# Tuning an antibody against a DUF86 protein

The target is a DUF86 domain-containing protein from Weissella confusa: MGEKLTNRPALSLILQYIDEANRTGEEARNDFAVFVQTATYYNSISMNIMTIGELVAQLSTNLKNLYTDIPWKQIIGMRNYFAHGYRVMTPADIWETYKSDLPALATVVNRILEETDAELLDAIADGRTHA

The starting antibody Fv, numbered sequentially along each chain: VH: EVQLVQSGAEVKKPGASVKVSCKASGYTFTLYYIYWVRQAPGQGLEWIGEILAQYGITNFNEKFKSRATLTVDTSTSTAYLELSSLRSEDTAVYYCARGSKGSYWGQGTLVTVSS VL: DIQMTQSPSSLSASVGDRVTITCKASQNIDDSVAWFQQKPGKAPKGLIRSASILESGVPSRFSGSGSGTDFTLTISSLQPEDFATYYCQQHDYWPRTFGQGTKVEIK

The predicted pose of the binder on its target:
């Protein structure tokens, strides 16, 4: 897929990967002990987290500037835990992100999709998507 | 027509707790963060933390994390800050606020901690 | 935590003056700076978000600029109602952090 994403499909994909993380968490019965002992579960959610961070990085500056109640730079940084060895992300760290950060992001993304003008939702990211 | 209306001033002794309320109206309460900021007399603004009313998800300034509790009651569209183990340096005006698509602030609640 | 350093701490100015207040972040925060105005006994009022975007109802004499670590609030022609304390805030990271404030006083 060489075509640039606009904000709407990027936001929809963010929700899709959050839903995938939720399904993994449900398979673990949302039980912390099951989760941290099961590499299949925390590795799957880790990939979701990294991919969500990449999608958030693609969202346009104008969109992010409208929705300042999300710390976008901190959210983008989620992908760096795995790509750069920035710090070791334990299964417990992954669990906390899944239980807290992902539901919060989903709430805000759904709000963006409902409230934001179609022109901004259909805008191409600031020229850095799929560069 | 977004409004945030806070509870009245409080006078407390060191070691006590205080709970400040912030009643929201004019928007869908569950979809937004409410954040709390304080200002000691003659001092600047200090961010305490925030709560997303849906799910009760919180983020704290580490300075306050051990003593501050943020809660919501979605049935009354009201957010609460509770601060425990009060000290004289906690004397301040406490504000609630909502950002995103505007900037909206409560009127402030003076909390005085004196022995 | 991101440290936000404002300068000056205070300034004296006359009606009609051009006023410039600066804010420096301890690390790159792109354009994620808000500016607030506060009058004595009142809650802060949002002026600018995302470094340069005026909030609704804010007079055009207010402007913001900067990116990365260095940010500026400018009042092009100071009015009597502009004597207040001004704060910058970064909104790119938790915890949100404010500058220490700049008091603009009548000369």
């Amino acid at each position: 897929m060489g075509e640039k994403l606009t904000n709407r499909p990027a936001l929809s994909l963010i929700l899709q990967y959050i839903d995938e993380a939720n399904r993994t968490g449900e398979e673990a019965r949302n039980d912390f002990a099951v989760f941290v002992q099961t590499a299949t579960y925390y590795n799957s959610i880790s990939m979701n987290i990294m991919t969500i961070g990449e999608l958030v990085a693609q969202l346009s500056t104008n969109l992010k500037n409208l929705y300042t109640d999300i710390p976008w730079k901190q959210i983008i940084g989620m992908r760096n835990y795995f790509a750069h060895g920035y710090r070791v992300m334990t299964p417990a760290d992954i669990w906390e992100t899944y239980k807290s950060d992902l539901p919060a992001l989903a709430t805000v993304v759904n709000r963006i999709l409902e409230e934001t003008d179609a022109e901004l939702l259909d805008a191409i990211a600031d020229g850095r998507t799929h560069a | 027509e977004v409004q945030l209306v806070q509870s009245g001033a409080e006078v407390k002794k060191p070691g006590a707790s205080v709970k400040v309320s912030c009643k929201a109206s004019g928007y869908t309460f569950t979809l937004y963060y409410i954040y709390w900021v304080r200002q000691a007399p003659g001092q600047g603004l200090e961010w305490i933390g925030e709560i997303l009313a849906q799910y009760g998800i919180t983020n704290f300034n580490e300075k306050f994390k051990s003593r501050a509790t943020l809660t919501v009651d979605t049935s009354t569209s009201t957010a609460y800050l509770e601060l425990s183990s009060l000290r004289s340096e906690d004397t301040a005006v406490y504000y609630c606020a909502r950002g995103s698509k505007g900037s909206y602030w409560g009127q402030g609640t003076l909390v005085t901690v004196s022995s | 935590d991101i440290q936000m350093t404002q300068s000056p701490s205070s300034l004296s100015a006359s009606v009609g003056d051009r006023v410039t207040i600066t804010c420096k972040a301890s690390q790159n925060i792109d354009d994620s700076v808000a500016w607030f105005q506060q009058k004595p006994g009142k809650a802060p009022k949002g002026l600018i978000r995302s470094a340069s975007i005026l909030e609704s109802g804010v007079p055009s004499r207010f402007s913001g600029s900067g990116s990365g670590t260095d940010f500026t609030l400018t009042i092009s022609s100071l009015q009597p109602e502009d004597f207040a304390t001004y704060y910058c805030q970064q909104h790119d990271y938790w915890p949100r952090t404010f500058g220490q404030g700049t008091k603009v006083e009548i000369k």

Every structure and effect on binding described here is a computed estimate, and none has been measured.

1. What happens with heavy-chain S100M + light-chain Y93H? Prediction: the pair is severely damaging. In the starting design, heavy-chain S100 in CDR-H3 sits against target D69 and hydrogen-bonds to target R111, while light-chain Y93 in CDR-L3 rests on target K73 and Q74. The mutant cannot be placed reliably on the target, so there are no new contacts to inspect. Methionine is longer than serine and lacks its hydroxyl, which could be costly between two charged residues, but this mutant cannot separate the two replacements. Neither is kept.

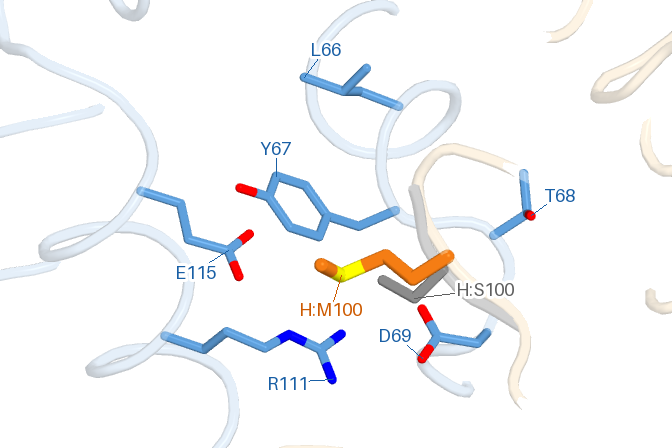
Heavy-chain S100M near target D69, R111 and E115, with the old side chain in gray, the new one in orange and target residues in blue. Only one of the repeated predictions is pictured each time, with dashes for its possible hydrogen bonds; the text counts only contacts that most of the models share.

2. How does light-chain D31N + R96W fare? Prediction: it outperforms the starting design in silico. In CDR-L1, N31 preserves the hydrogen bond that D31 makes to target N65, without the negative charge. In CDR-L3, R96 gives up a hydrogen bond to the backbone of target D69, and W96 instead lies against target P71. Nearby, light-chain R49 picks up contact with target L66, and light-chain D92 gains a salt bridge to target K73 as light-chain D30 loses its packing there. Aromatic rings pair well with proline, a plausible source of the gain, although the credit belongs to both replacements together. This mutant becomes the running best.

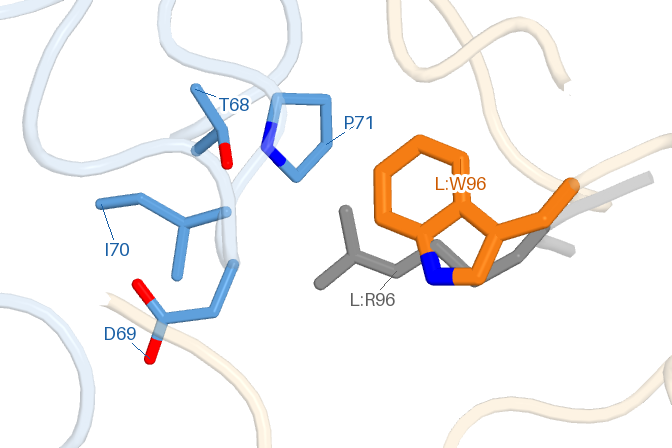
Light-chain R96W beside target T68, D69, I70 and P71.

3. What does light-chain Y93W do? Prediction: it is tolerated, with no clear gain. Tyrosine touches both K73 and Q74 of the target, whereas tryptophan touches only Q74. Elsewhere, light-chain N28 gains a backbone hydrogen bond to K73. The larger ring seems to find nothing extra to cover among these flexible polar side chains, and Y93 stays.

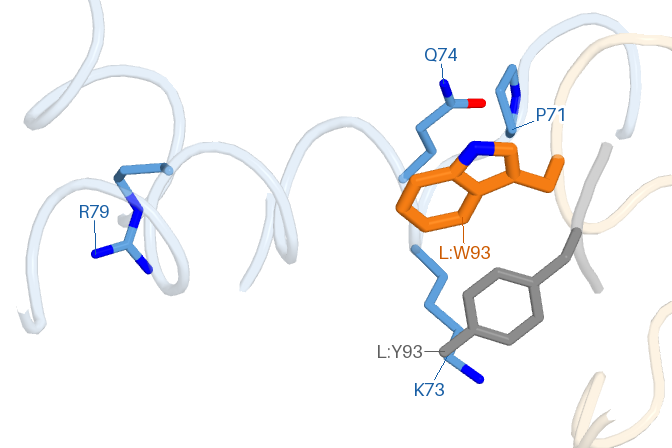
Light-chain Y93W with target P71, K73, Q74 and R79.

4. And light-chain Y93N? Prediction: the effect is neutral. Asparagine loses the tyrosine's contact with target K73, but stays against target Q74 and adds a hydrogen bond to it. A small amide doing about as well as a large ring suggests that this position does not depend on aromatic packing. The running best is unchanged.

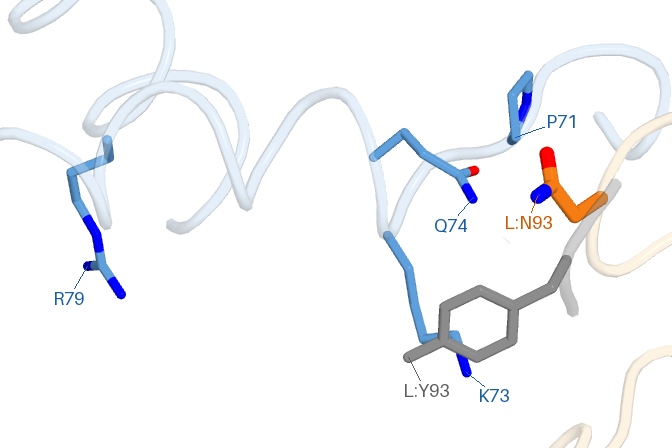
Light-chain Y93N with target P71, K73, Q74 and R79.

5. What is the effect of heavy-chain L52F? Prediction: it is strongly disfavored by the calculation. L52, in CDR-H2, nestles against A104 and T107 on a target helix. With phenylalanine, no dependable binding arrangement emerges. Both side chains are hydrophobic, so the likely issue is shape: the small target residues may let the helix approach closely enough to fit a branched leucine and little else. L52 is retained.

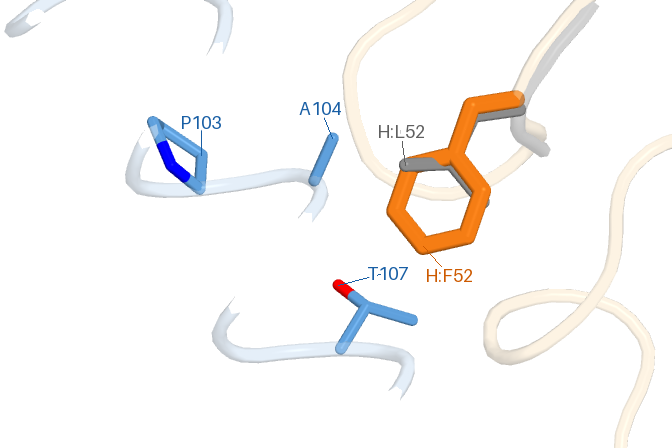
Heavy-chain L52F, overlaid on the earlier design's pose, with target P103, A104 and T107.

6. What about heavy-chain Y32L + L52M? Prediction: this mutant underperforms the running best by a wide margin in silico. Y32, in CDR-H1, lies against target R111 and hydrogen-bonds to target E115, and leucine offers neither its flat ring nor its hydroxyl. Methionine keeps position 52 hydrophobic but changes the shape presented to target A104 and T107. The modelled complex is too uncertain to show which loss matters more, and both replacements are dropped.

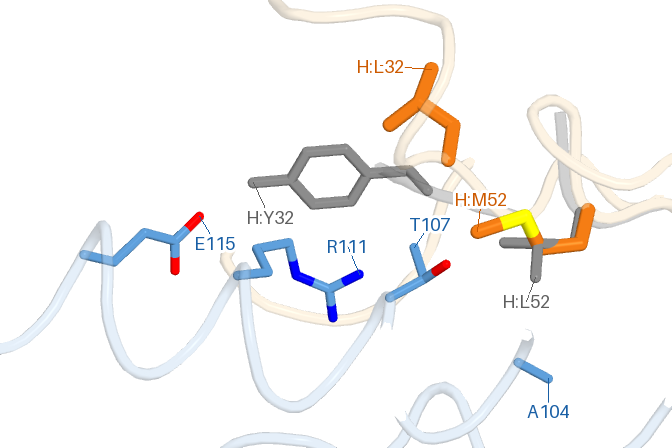
Heavy-chain Y32L + L52M, overlaid on the earlier design's pose, with target A104, T107, R111 and E115.

7. Does heavy-chain Y55F change anything? Prediction: it makes little difference. This CDR-H2 residue leans on target P103 as either tyrosine or phenylalanine. The ring apparently provides the contact, with the hydroxyl contributing little. The running best keeps Y55.

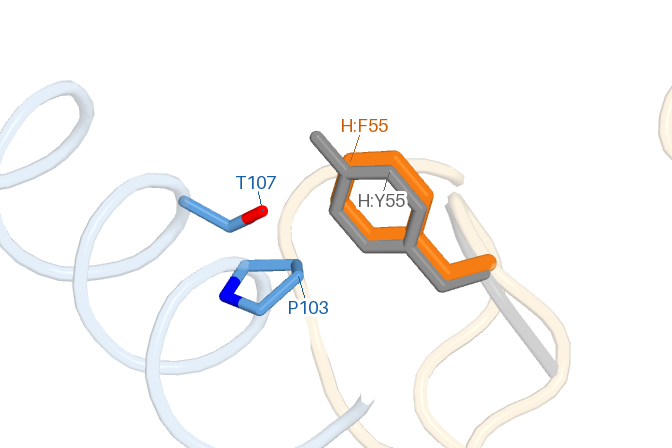
Heavy-chain Y55F next to target P103 and T107.

8. How does heavy-chain G99R compare? Prediction: it is expected to help. The glycine in CDR-H3 only grazes target D69, while arginine reaches out to hydrogen-bond with target T68. That bond may contribute, but replacing glycine also restricts the backbone and fills space, either of which could steady the loop. G99R joins the two light-chain replacements in the running best.

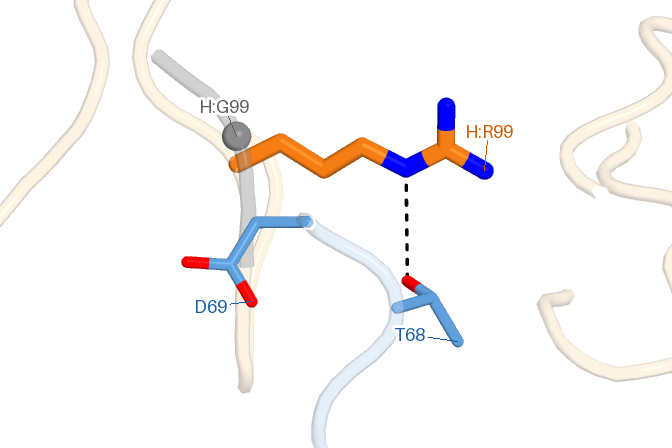
Heavy-chain G99R with target T68 and D69.

9. What follows from light-chain H91Y? Prediction: the net effect is negligible. Both rings sit against target T68 from CDR-L3, but the surrounding contacts shift. Heavy-chain R99 gains packing with target T68 and D69, and heavy-chain Q54 with target T107. Meanwhile, heavy-chain I57 loses touch with target S100, and light-chain W96 with target P71. The gains and losses may simply cancel, and H91 remains.

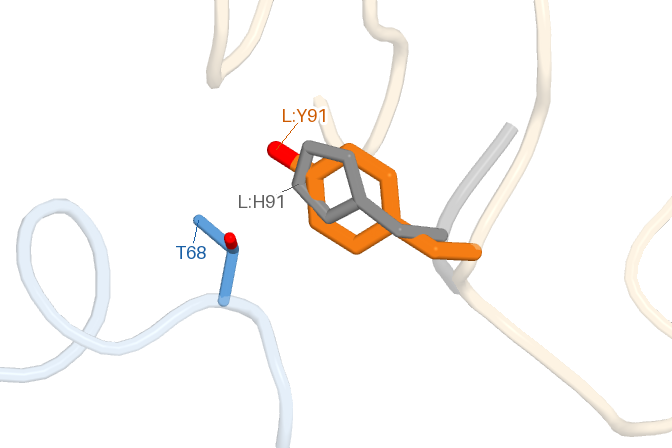
Light-chain H91Y beside target T68.

10. Where does light-chain Y93L land? Prediction: it is level with the running best. At this stage the tyrosine's packing is limited to target Q74, and leucine makes the same contact. Aromatic, polar and aliphatic side chains have all been accommodated here, which suggests a permissive spot. Y93 is left in place.

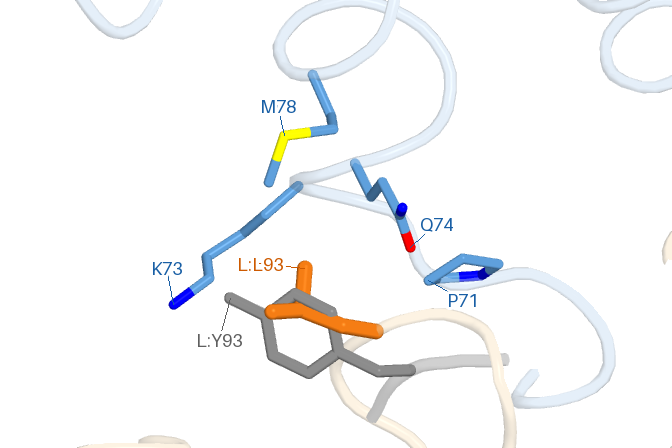
Light-chain Y93L with target P71, K73, Q74 and M78.

11. What comes of heavy-chain R99Y + light-chain D30E? Prediction: the combination is tolerated but brings no advantage. The hydrogen bond from R99 to target T68 disappears, and Y99 makes no consistent contact with the target. Likewise, the salt bridge from D30 to target K73 gives way to a glancing touch from E30. Heavy-chain Q54 gains packing with target T107, and light-chain W94 with target Q74. Either these compensate, or the two lost polar contacts matter less than they appear to. Neither replacement is carried forward.

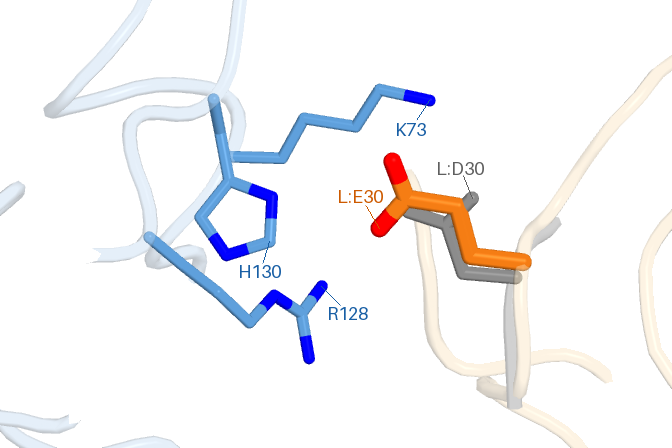
Light-chain D30E with target K73, R128 and H130.

12. How does the calculation treat light-chain W94R? Prediction: the effect is positive. W94, in CDR-L3, rests on target P71 and makes a backbone hydrogen bond to target Q74. Arginine keeps the proline contact, presumably through its aliphatic stem, and loses the hydrogen bond. These contacts do not explain the improvement. A positive charge in the vicinity of target D69 might be useful, though no salt bridge is seen. W94R enters the running best.

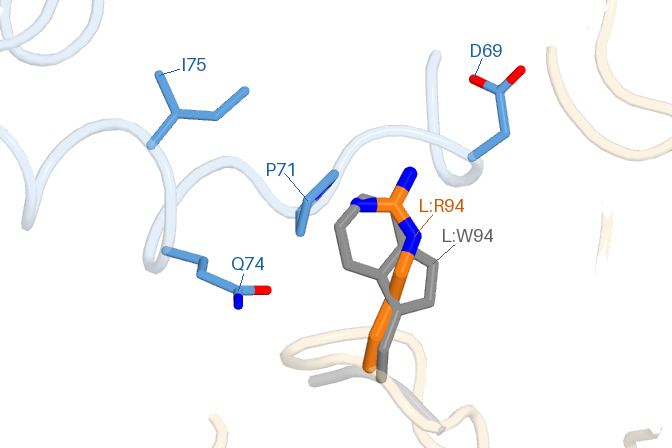
Light-chain W94R among target D69, P71, Q74 and I75.

13. What does light-chain N31R bring? Prediction: it is expected neither to help nor to hurt. Asparagine hydrogen-bonds to target N65, whereas arginine forms no lasting contact with the target. That bond therefore looks dispensable, and the long side chain may just point into solvent. The running best holds on to N31.

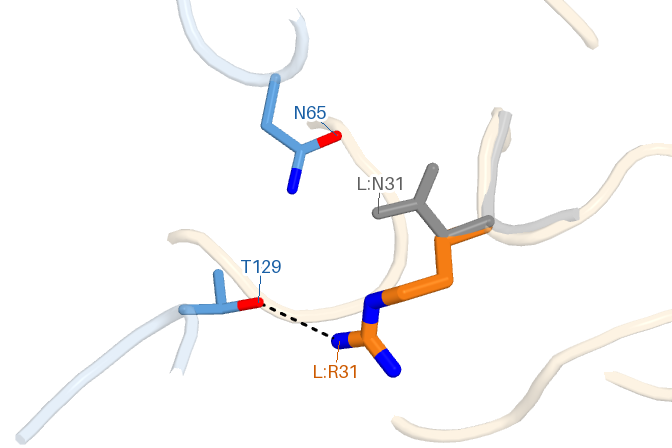
Light-chain N31R with target N65 and T129.

14. What is the outcome of light-chain S50L? Prediction: it is expected to hurt badly. S50, in CDR-L2, sits against target N65 and hydrogen-bonds to its backbone. The leucine mutant has no trustworthy position on the target. A serine bonded to the backbone implies a close approach, so leucine probably crowds the site as well as removing the hydroxyl. S50 stays.

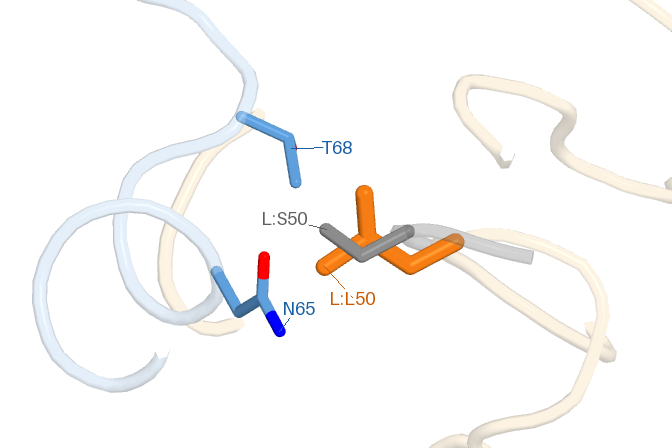
Light-chain S50L beside target N65 and T68.

15. How does heavy-chain L52Q + light-chain D92N perform? Prediction: the effect is sharply negative. Glutamine puts a polar amide where leucine meets target A104 and T107. In CDR-L3, asparagine removes the charge that lets D92 form a salt bridge with target K73. Either could be responsible, and the predicted complex is too unreliable to tell, although every mutant that alters L52 fares very poorly. Both replacements are discarded.

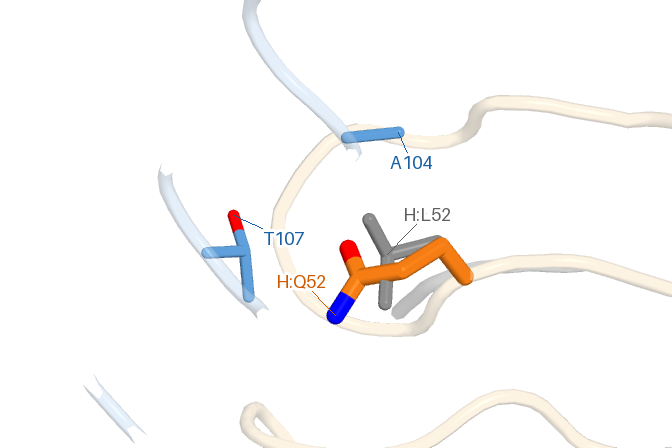
Heavy-chain L52Q, overlaid on the earlier design's pose, with target A104 and T107.

The overall best design carries heavy-chain G99R and light-chain D31N + W94R + R96W. It far outperforms the starting design in silico, with moderate confidence in its modelled interface.

Its sequence is: VH: EVQLVQSGAEVKKPGASVKVSCKASGYTFTLYYIYWVRQAPGQGLEWIGEILAQYGITNFNEKFKSRATLTVDTSTSTAYLELSSLRSEDTAVYYCARRSKGSYWGQGTLVTVSS VL: DIQMTQSPSSLSASVGDRVTITCKASQNIDNSVAWFQQKPGKAPKGLIRSASILESGVPSRFSGSGSGTDFTLTISSLQPEDFATYYCQQHDYRPWTFGQGTKVEIK

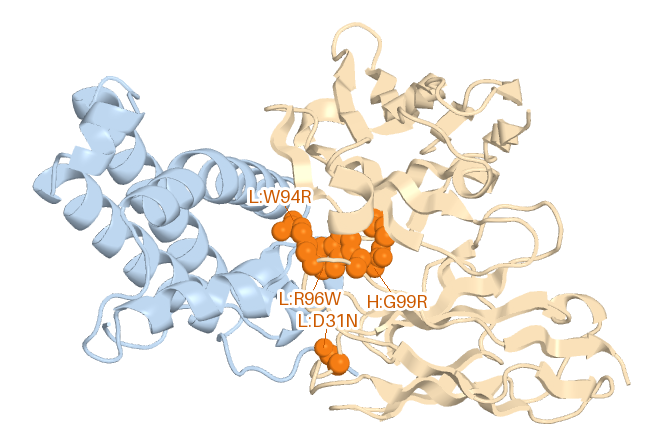
The final complex, with the target in pale blue, the antibody in pale orange and side chains that differ from the start as orange spheres.

So what does this target want? The predictions favor a close fit at two spots: leucine at heavy-chain 52 against target A104 and T107, and serine at light-chain 50 against the backbone of target N65. Bulkier side chains are to be avoided at both. Heavy-chain Y32 and S100, which engage target R111, E115 and D69, also look worth preserving, as does the negative charge of light-chain D92 beside target K73. The evidence for those three is weaker, since each is changed only as part of a pair.

Around the target loop from Y67 to P71, the predictions favor arginine at light-chain 94 and tryptophan at light-chain 96, both on P71, though the tryptophan's benefit is never separated from D31N. They also prefer arginine to glycine at heavy-chain 99. Its hydrogen bond to T68 is absent from the final model, and tyrosine is tolerated there alongside light-chain D30E, so having a side chain may matter more than that bond.

Elsewhere there is predicted latitude. Either ring tried serves at heavy-chain 55 on target P103 and at light-chain 91 on target T68, while light-chain 31 and 93 accept quite different side chains with little expected change in binding.